Designing a minibinder against a HicB family antitoxin

The binder covered a surface formed by a helix, a neighbouring strand and nearby loops on a HicB family antitoxin from the Terrabacteria group. The helix offered both hydrophobic and acidic side chains, while the strand offered polar side chains and backbone groups. All structures and outcomes described here came from computational prediction, and none was measured.

Target sequence: MPKTLEQYLALPYRLEITPSEHGGFVVRYPELLGCVTQVERMEDAIPMAREILTGWLEIALEDGMDIPVPRSIDSYSGKFIIRMPKSLHRDLAERAEVEGMSLNHYAVSVLAATTPRHTGA

Starting binder, 91 residues: MEEKLKELLEAAKELEKMVKESKDEIDPEEFEMKLRFVKKLIEAIEEVLNGDEKAFKKVLAILRMIIFGVAPDVPEEMQKRLKKLLSELEN

Folding the sequences together gives this model.
Amino acid sequence: MPKTLEQYLALPYRLEITPSEHGGFVVRYPELLGCVTQVERMEDAIPMAREILTGWLEIALEDGMDIPVPRSIDSYSGKFIIRMPKSLHRDLAERAEVEGMSLNHYAVSVLAATTPRHTGA
Amino acid sequence: MEEKLKELLEAAKELEKMVKESKDEIDPEEFEMKLRFVKKLIEAIEEVLNGDEKAFKKVLAILRMIIFGVAPDVPEEMQKRLKKLLSELEN
Repeated sequence: MPKTLEQYLALPYRLEITPSEHGGFVVRYPELLGCVTQVERMEDAIPMAREILTGWLEIALEDGMDIPVPRSIDSYSGKFIIRMPKSLHRDLAERAEVEGMSLNHYAVSVLAATTPRHTGA
Repeated sequence: MEEKLKELLEAAKELEKMVKESKDEIDPEEFEMKLRFVKKLIEAIEEVLNGDEKAFKKVLAILRMIIFGVAPDVPEEMQKRLKKLLSELEN
């Protein structure tokens, strides 16, 4: 059974609020691609976070998108499927061969190198 | 306010054309996301104009995600236009 909007809204998605270079604050859910906005005042950050999360999830549910689920590390299987352009698939496979790695191993190394741990700054 | 929503609808349709024309110039996943959000914005605006006032919050949320999450790749004039419309609709 797929989760409902209310069930997704109850999940502990990570919320980041950071100062913008030109004033105000960037409000984002880093686990959800494109779920980001800016507000002028800190007191607007939480209400606006709720609005963009709701809007993002509504779009994702309507279109049948794969929606990431924020879970404890212990509940992660370590497996998932990535759908990508054929050209990227080829590029990754070719680079893995050059490095003497399996495609999976190479992809993991790239993801690990480019997935920094968020510190909340 | 209906006048500003109609202006936003026209801007969103122009943005949809710009996104479609950039298909071969951007990453396919990024293209799908940009196009998806713009089409959902258009649908939400039309819902409000057809009397579903509850969709207004959806319009604002999607518009913000486009401006700050999707739109950085659009021409500066369109980005300024969208930000102005957002400000006018929220006030």

The binder met this surface with its second and third helices. Helix 2 lay against target L33, W56, I59, E62, D63 and M65. Helix 3 reached target C35, T37 and Q38, and the target helix from M48 to I59. Each candidate carried one substitution in the best design so far, initially the starting binder, and was compared with that design.

The first candidate was R64F, in helix 3. The arginine had hydrogen bonded to target T37 and the backbone of Q38, and packed against M48. The predicted verdict was a large loss. No reliable bound arrangement emerged. Phenylalanine cannot donate hydrogen bonds, so the binder probably lost an anchor to the strand.

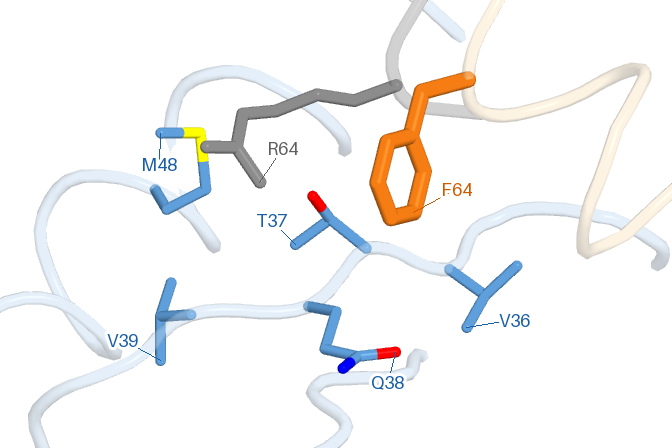
R64F near target T37, Q38 and M48, with the old side chain gray, the new one orange and target residues blue. Here and below, any dashes link polar atoms that lie close in one sampled model; a bond that most other predictions lack is treated as absent in the text.

M33S changed a helix 2 methionine that rested on target L33. The predicted outcome for engagement of the target was much poorer. Serine made no lasting contact, binder R36 lost its packing on target I59 and M65, and binder F37 left target W56. The methionine seemed to help seat its neighbours as well as itself.

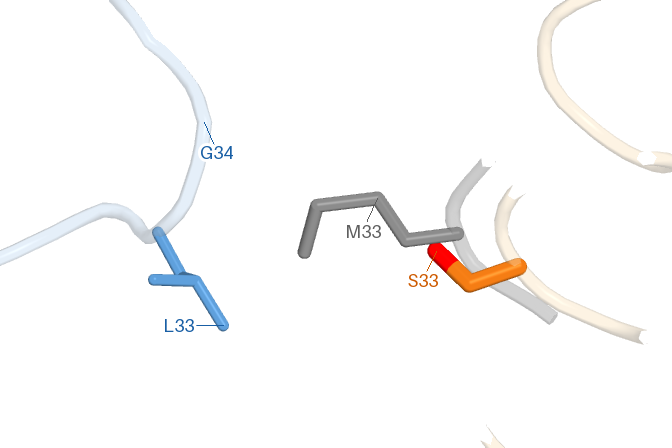
M33S beside target L33 and G34.

R36A shortened a helix 2 arginine that lay across target I59, D63 and M65 and formed a salt bridge with D63. This variant was expected to bind more weakly than the best design so far. Alanine only grazed target D63 and M65, presumably lacking both the reach for packing and the charge for pairing.

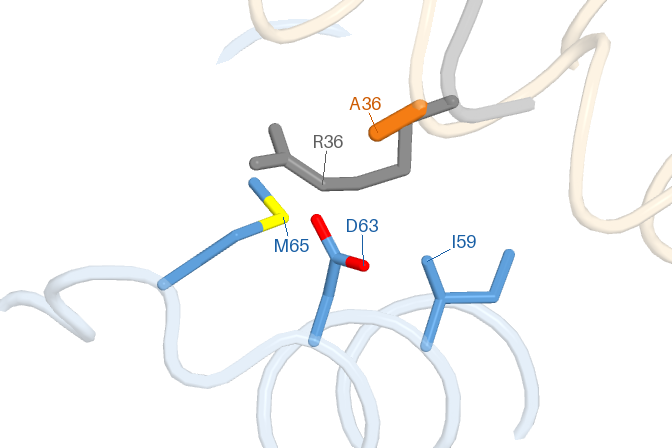
R36A with target I59, D63 and M65.

R36K exchanged the same arginine, with its packing and its bridge to target D63, for the other long cation. The computed verdict was a loss. Lysine kept these contacts, although binder K57 lost its salt bridge to target E51. The local contacts did not explain the result, though arginine's broad, flat guanidinium group may have fitted better.

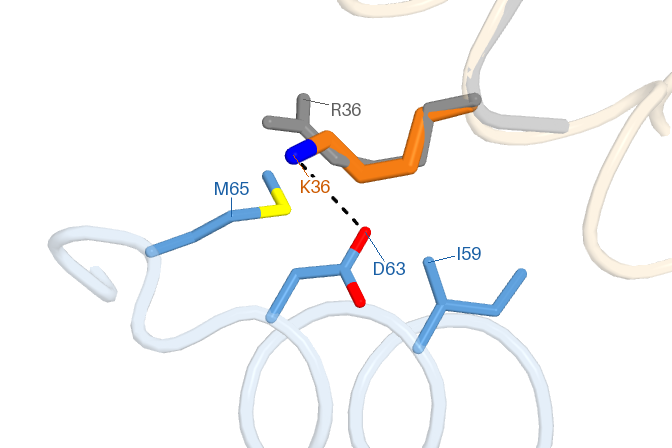
R36K alongside target I59, D63 and M65.

K40Y replaced a helix 2 lysine that packed on target I59 and formed salt bridges with E62 and D63. In the model, engagement of the target declined. Tyrosine packed against all three and hydrogen bonded to the side chain and backbone of D63. It made no polar bond to E62, which suggested that engaging only one of the two acids was insufficient.

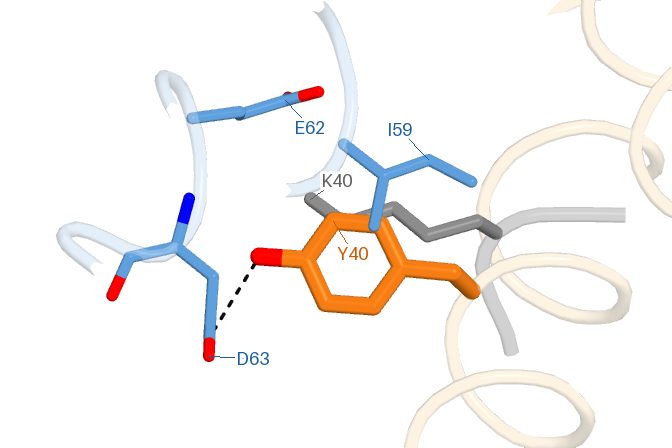
K40Y with target I59, E62 and D63.

M65Q altered the helix 3 methionine that nestled among target C35, I52, G55 and W56. The variant was predicted to bind far more weakly, and the complex could not be modelled with confidence. Glutamine is close to methionine in size, but burying its polar amide in this largely nonpolar pocket was probably costly.

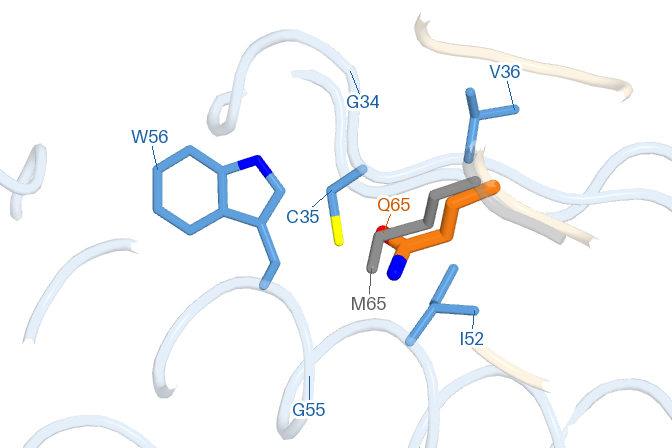
M65Q near target C35, I52, G55 and W56.

M65F offered an aromatic ring to the same pocket, where the methionine had touched target C35, I52, G55 and W56. The prediction was a heavy loss. Phenylalanine kept those partners and added target I59. Elsewhere, binder M33 gained target G34, and binder K57 lost its bridge to target E51. The contacts gave no clear cause, but the pocket may have needed a slender, flexible side chain as well as a hydrophobic one.

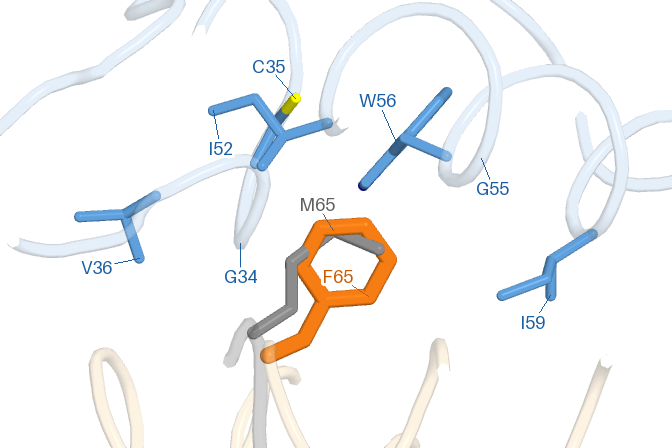
M65F among target C35, I52, G55, W56 and I59.

R36S put a small polar residue in place of the arginine that spanned target I59, D63 and M65. The computed outcome was poorer engagement. Serine hydrogen bonded to D63, but that bond apparently could not replace the salt bridge and the packing.

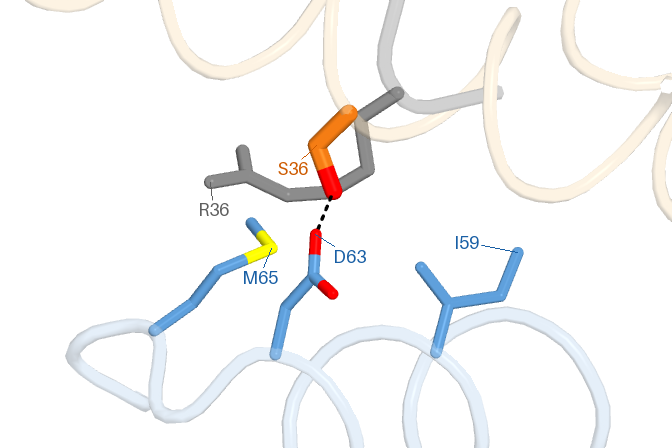
R36S facing target I59, D63 and M65.

M33D introduced an acid where the methionine had leaned on target L33. Much weaker binding was expected of this variant. Aspartate found no stable partner, and the binder shifted. New contacts formed between binder F37 and target M65, binder K40 and target D63, and binder K58 and target I59, but the packing lost with M33S was lost again. Both results pointed to a need for nonpolar bulk here.

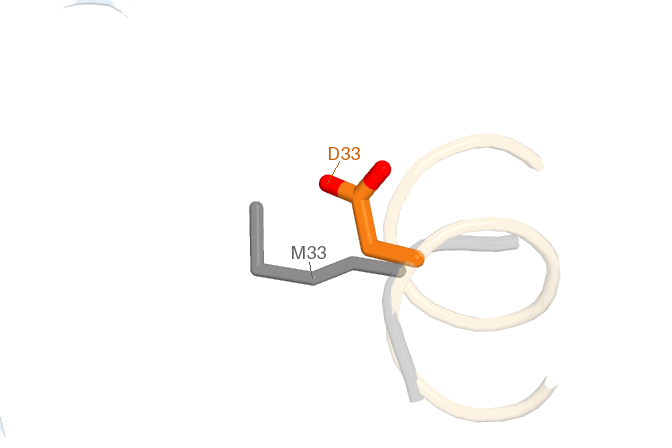
M33D with the old binder laid onto the new pose and no target residue close enough to be drawn.

K40M removed the charge from the lysine that lay on target I59 and paired with E62 and D63. The modelled verdict was a large loss. Methionine packed on I59 and D63 without any polar bond. Binder M65 gained target I59, while binder R36 lost it and the bridge from binder K57 to target E51 disappeared. Leaving both acids without a partner at this position was the likely cost.

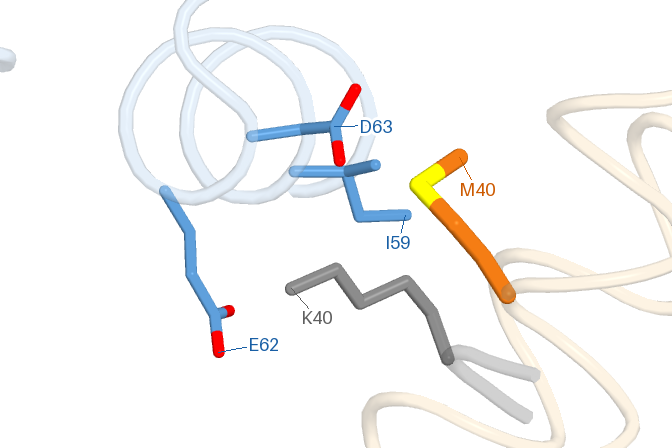
K40M beside target I59, E62 and D63.

R36H tested a short polar ring in place of the arginine that contacted target I59, D63 and M65. Predicted engagement fell. Histidine hydrogen bonded to D63 and packed on D63 and M65, but missed I59. Binder K40 gained packing on D63, while binder F37, K57 and M65 lost contacts with target I59, E51 and G55, respectively. Taken together, the substitutions here suggested that arginine's combination of length, charge and shape was hard to match.

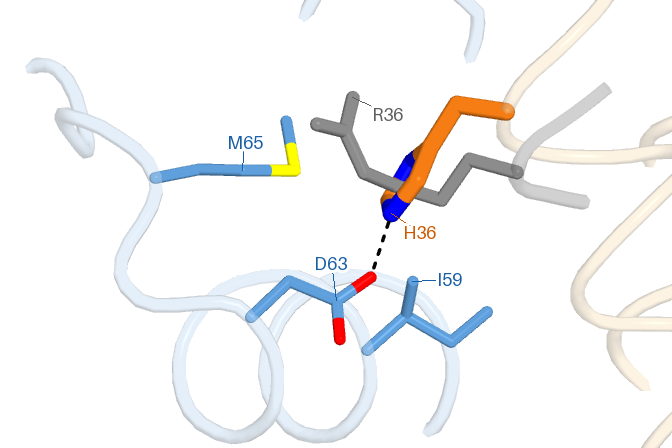
R36H with target I59, D63 and M65.

R64V placed a short, branched residue where the arginine had bonded to target T37 and Q38 and touched M48. The variant was expected to bind far less well, and it gave no trustworthy docking. Large and small hydrophobic residues had now fared alike, supporting the inference that the hydrogen bonds to the strand mattered.

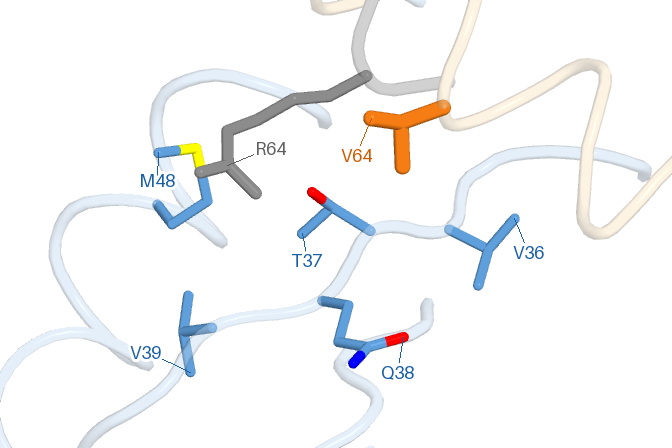
R64V near target T37, Q38 and M48.

F68E changed a helix 3 phenylalanine that lay over target T37 and Q38. The computed verdict was neutral, and the substitution was not kept. Glutamate packed on target V36 and T37, binder M33 gained target G34, and binder K57 lost target E51. The position seemed not to require a ring. That K57 bridge was also probably dispensable, so its absence could hardly explain the earlier losses alone.

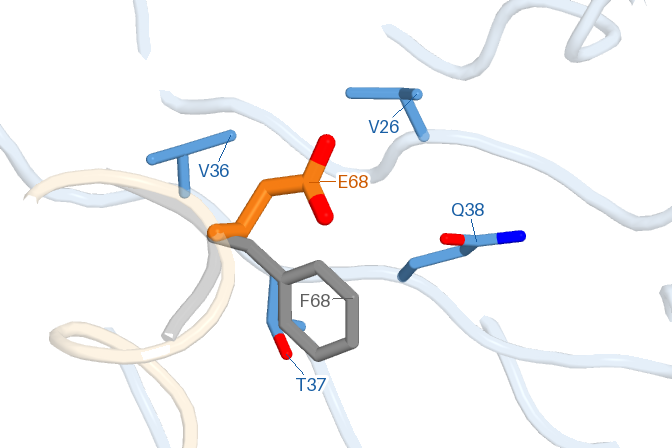
F68E against target V36, T37 and Q38.

V70F enlarged a valine in the loop after helix 3 that had no consistent contact with the target. The predicted outcome for engagement was an improvement, and this became the best design so far. The ring packed on target G34. Glycine leaves its backbone exposed, and phenylalanine was presumably long enough to cover surface that valine had missed.

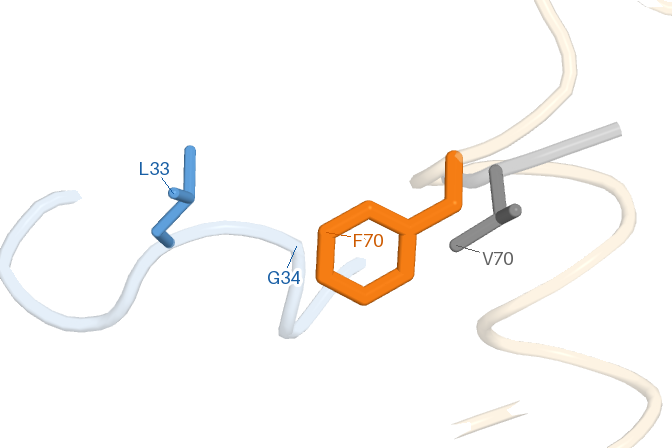
V70F next to target L33 and G34.

G69M, made on the V70F design, added a side chain to a helix 3 glycine that only brushed target G34 and V36. Its binding was predicted to be much weaker. Methionine packed on G34, but binder R64 traded its hydrogen bond with target T37 for a backbone one and gained a bridge to target E51. Binder K57 lost E51, binder K58 paired with target E62, and binder M33 lost a contact it had by then made with target W56. There may have been too little room for a side chain without disturbing the surrounding fit.

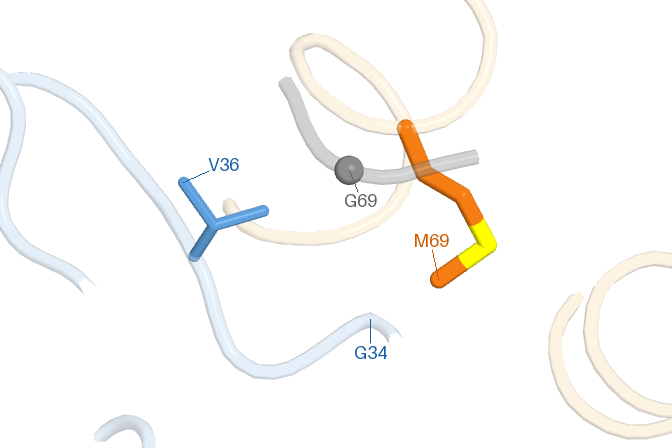
G69M with target G34 and V36.

F37I replaced the helix 2 phenylalanine that sat against target W56 and I59. The prediction was a severe loss, with no dependable placement of the binder. Isoleucine is also hydrophobic, but its shorter, branched shape probably could not reproduce the ring's packing on the tryptophan.

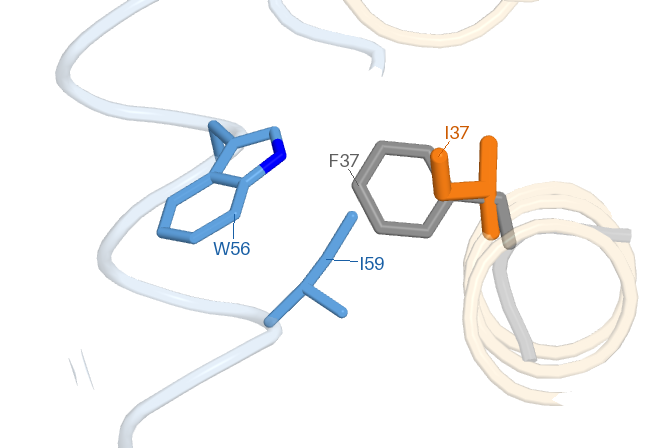
F37I near target W56 and I59.

K40H returned to the lysine that packed on target I59 and bridged to E62 and D63. Modelled engagement improved, and the substitution joined V70F in the best design so far. Histidine packed on all three residues and hydrogen bonded to both acids, while binder K58 gained a salt bridge with target E62. Its compact ring has two nitrogens, and it seemed to combine close packing with the bonding to both acids that tyrosine and methionine had lacked.

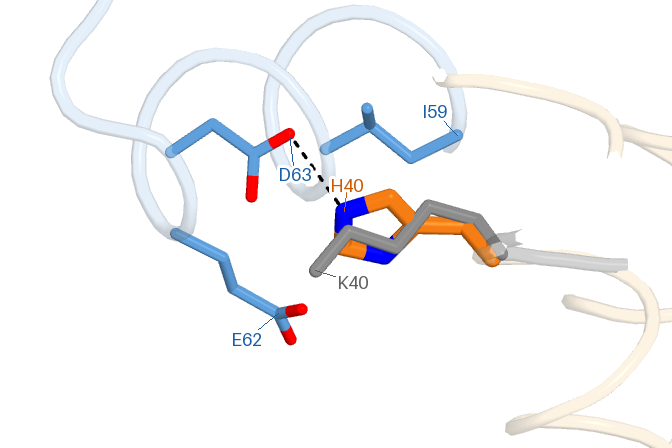
K40H with target I59, E62 and D63.

H40F swapped that histidine, with its packing on target I59 and its bonds to E62 and D63, for a nonpolar ring. This variant was expected to bind far more weakly than the best design so far. Phenylalanine packed on I59 and E62 but made no hydrogen bonds, and binder K58 lost its bridge to E62. Histidine's advantage therefore probably depended on its polar atoms.

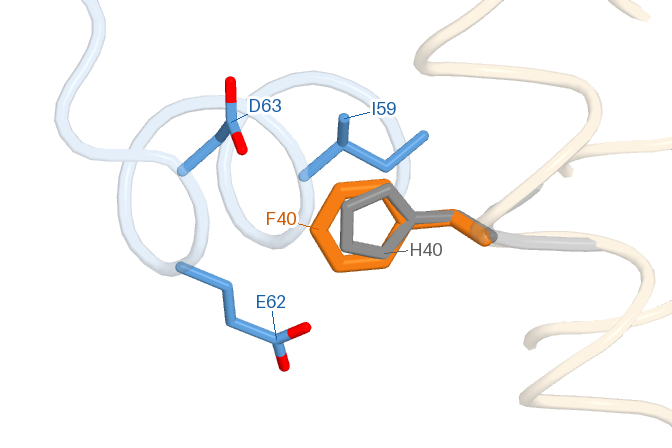
H40F beside target I59, E62 and D63.

The best design overall carried V70F and K40H. It was predicted to bind much better than the starting binder, and its interface was modelled with confidence.

Final binder: MEEKLKELLEAAKELEKMVKESKDEIDPEEFEMKLRFVKHLIEAIEEVLNGDEKAFKKVLAILRMIIFGFAPDVPEEMQKRLKKLLSELEN

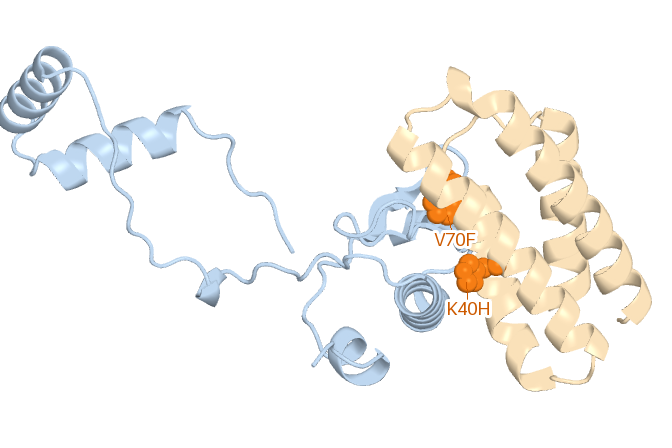
The whole final complex, with the target pale blue, the binder pale orange and the side chains that differ from the start as orange spheres.

For the nonpolar part of this target, the predictions favored closely fitted side chains: binder M33 against target L33, W56 and M65, binder F37 against target W56 and I59, and binder M65 in the pocket of target C35, I52, G55 and W56. They also favored a large residue, phenylalanine, at binder position 70 to cover target G34. For the polar part, they favored binder R64 bonding to target T37 and Q38, binder R36 pairing with target D63, and binder H40 bonding to both target E62 and D63. Binder position 68 tolerated either a ring or an acid.

The predictions argued against polar residues at binder positions 33 and 65, nonpolar ones at 40 and 64, and added bulk at G69. Even replacements of similar chemistry, such as R36K, M65F and F37I, were disfavored, which suggested that this surface selected for shape as well as for charge and hydrophobicity.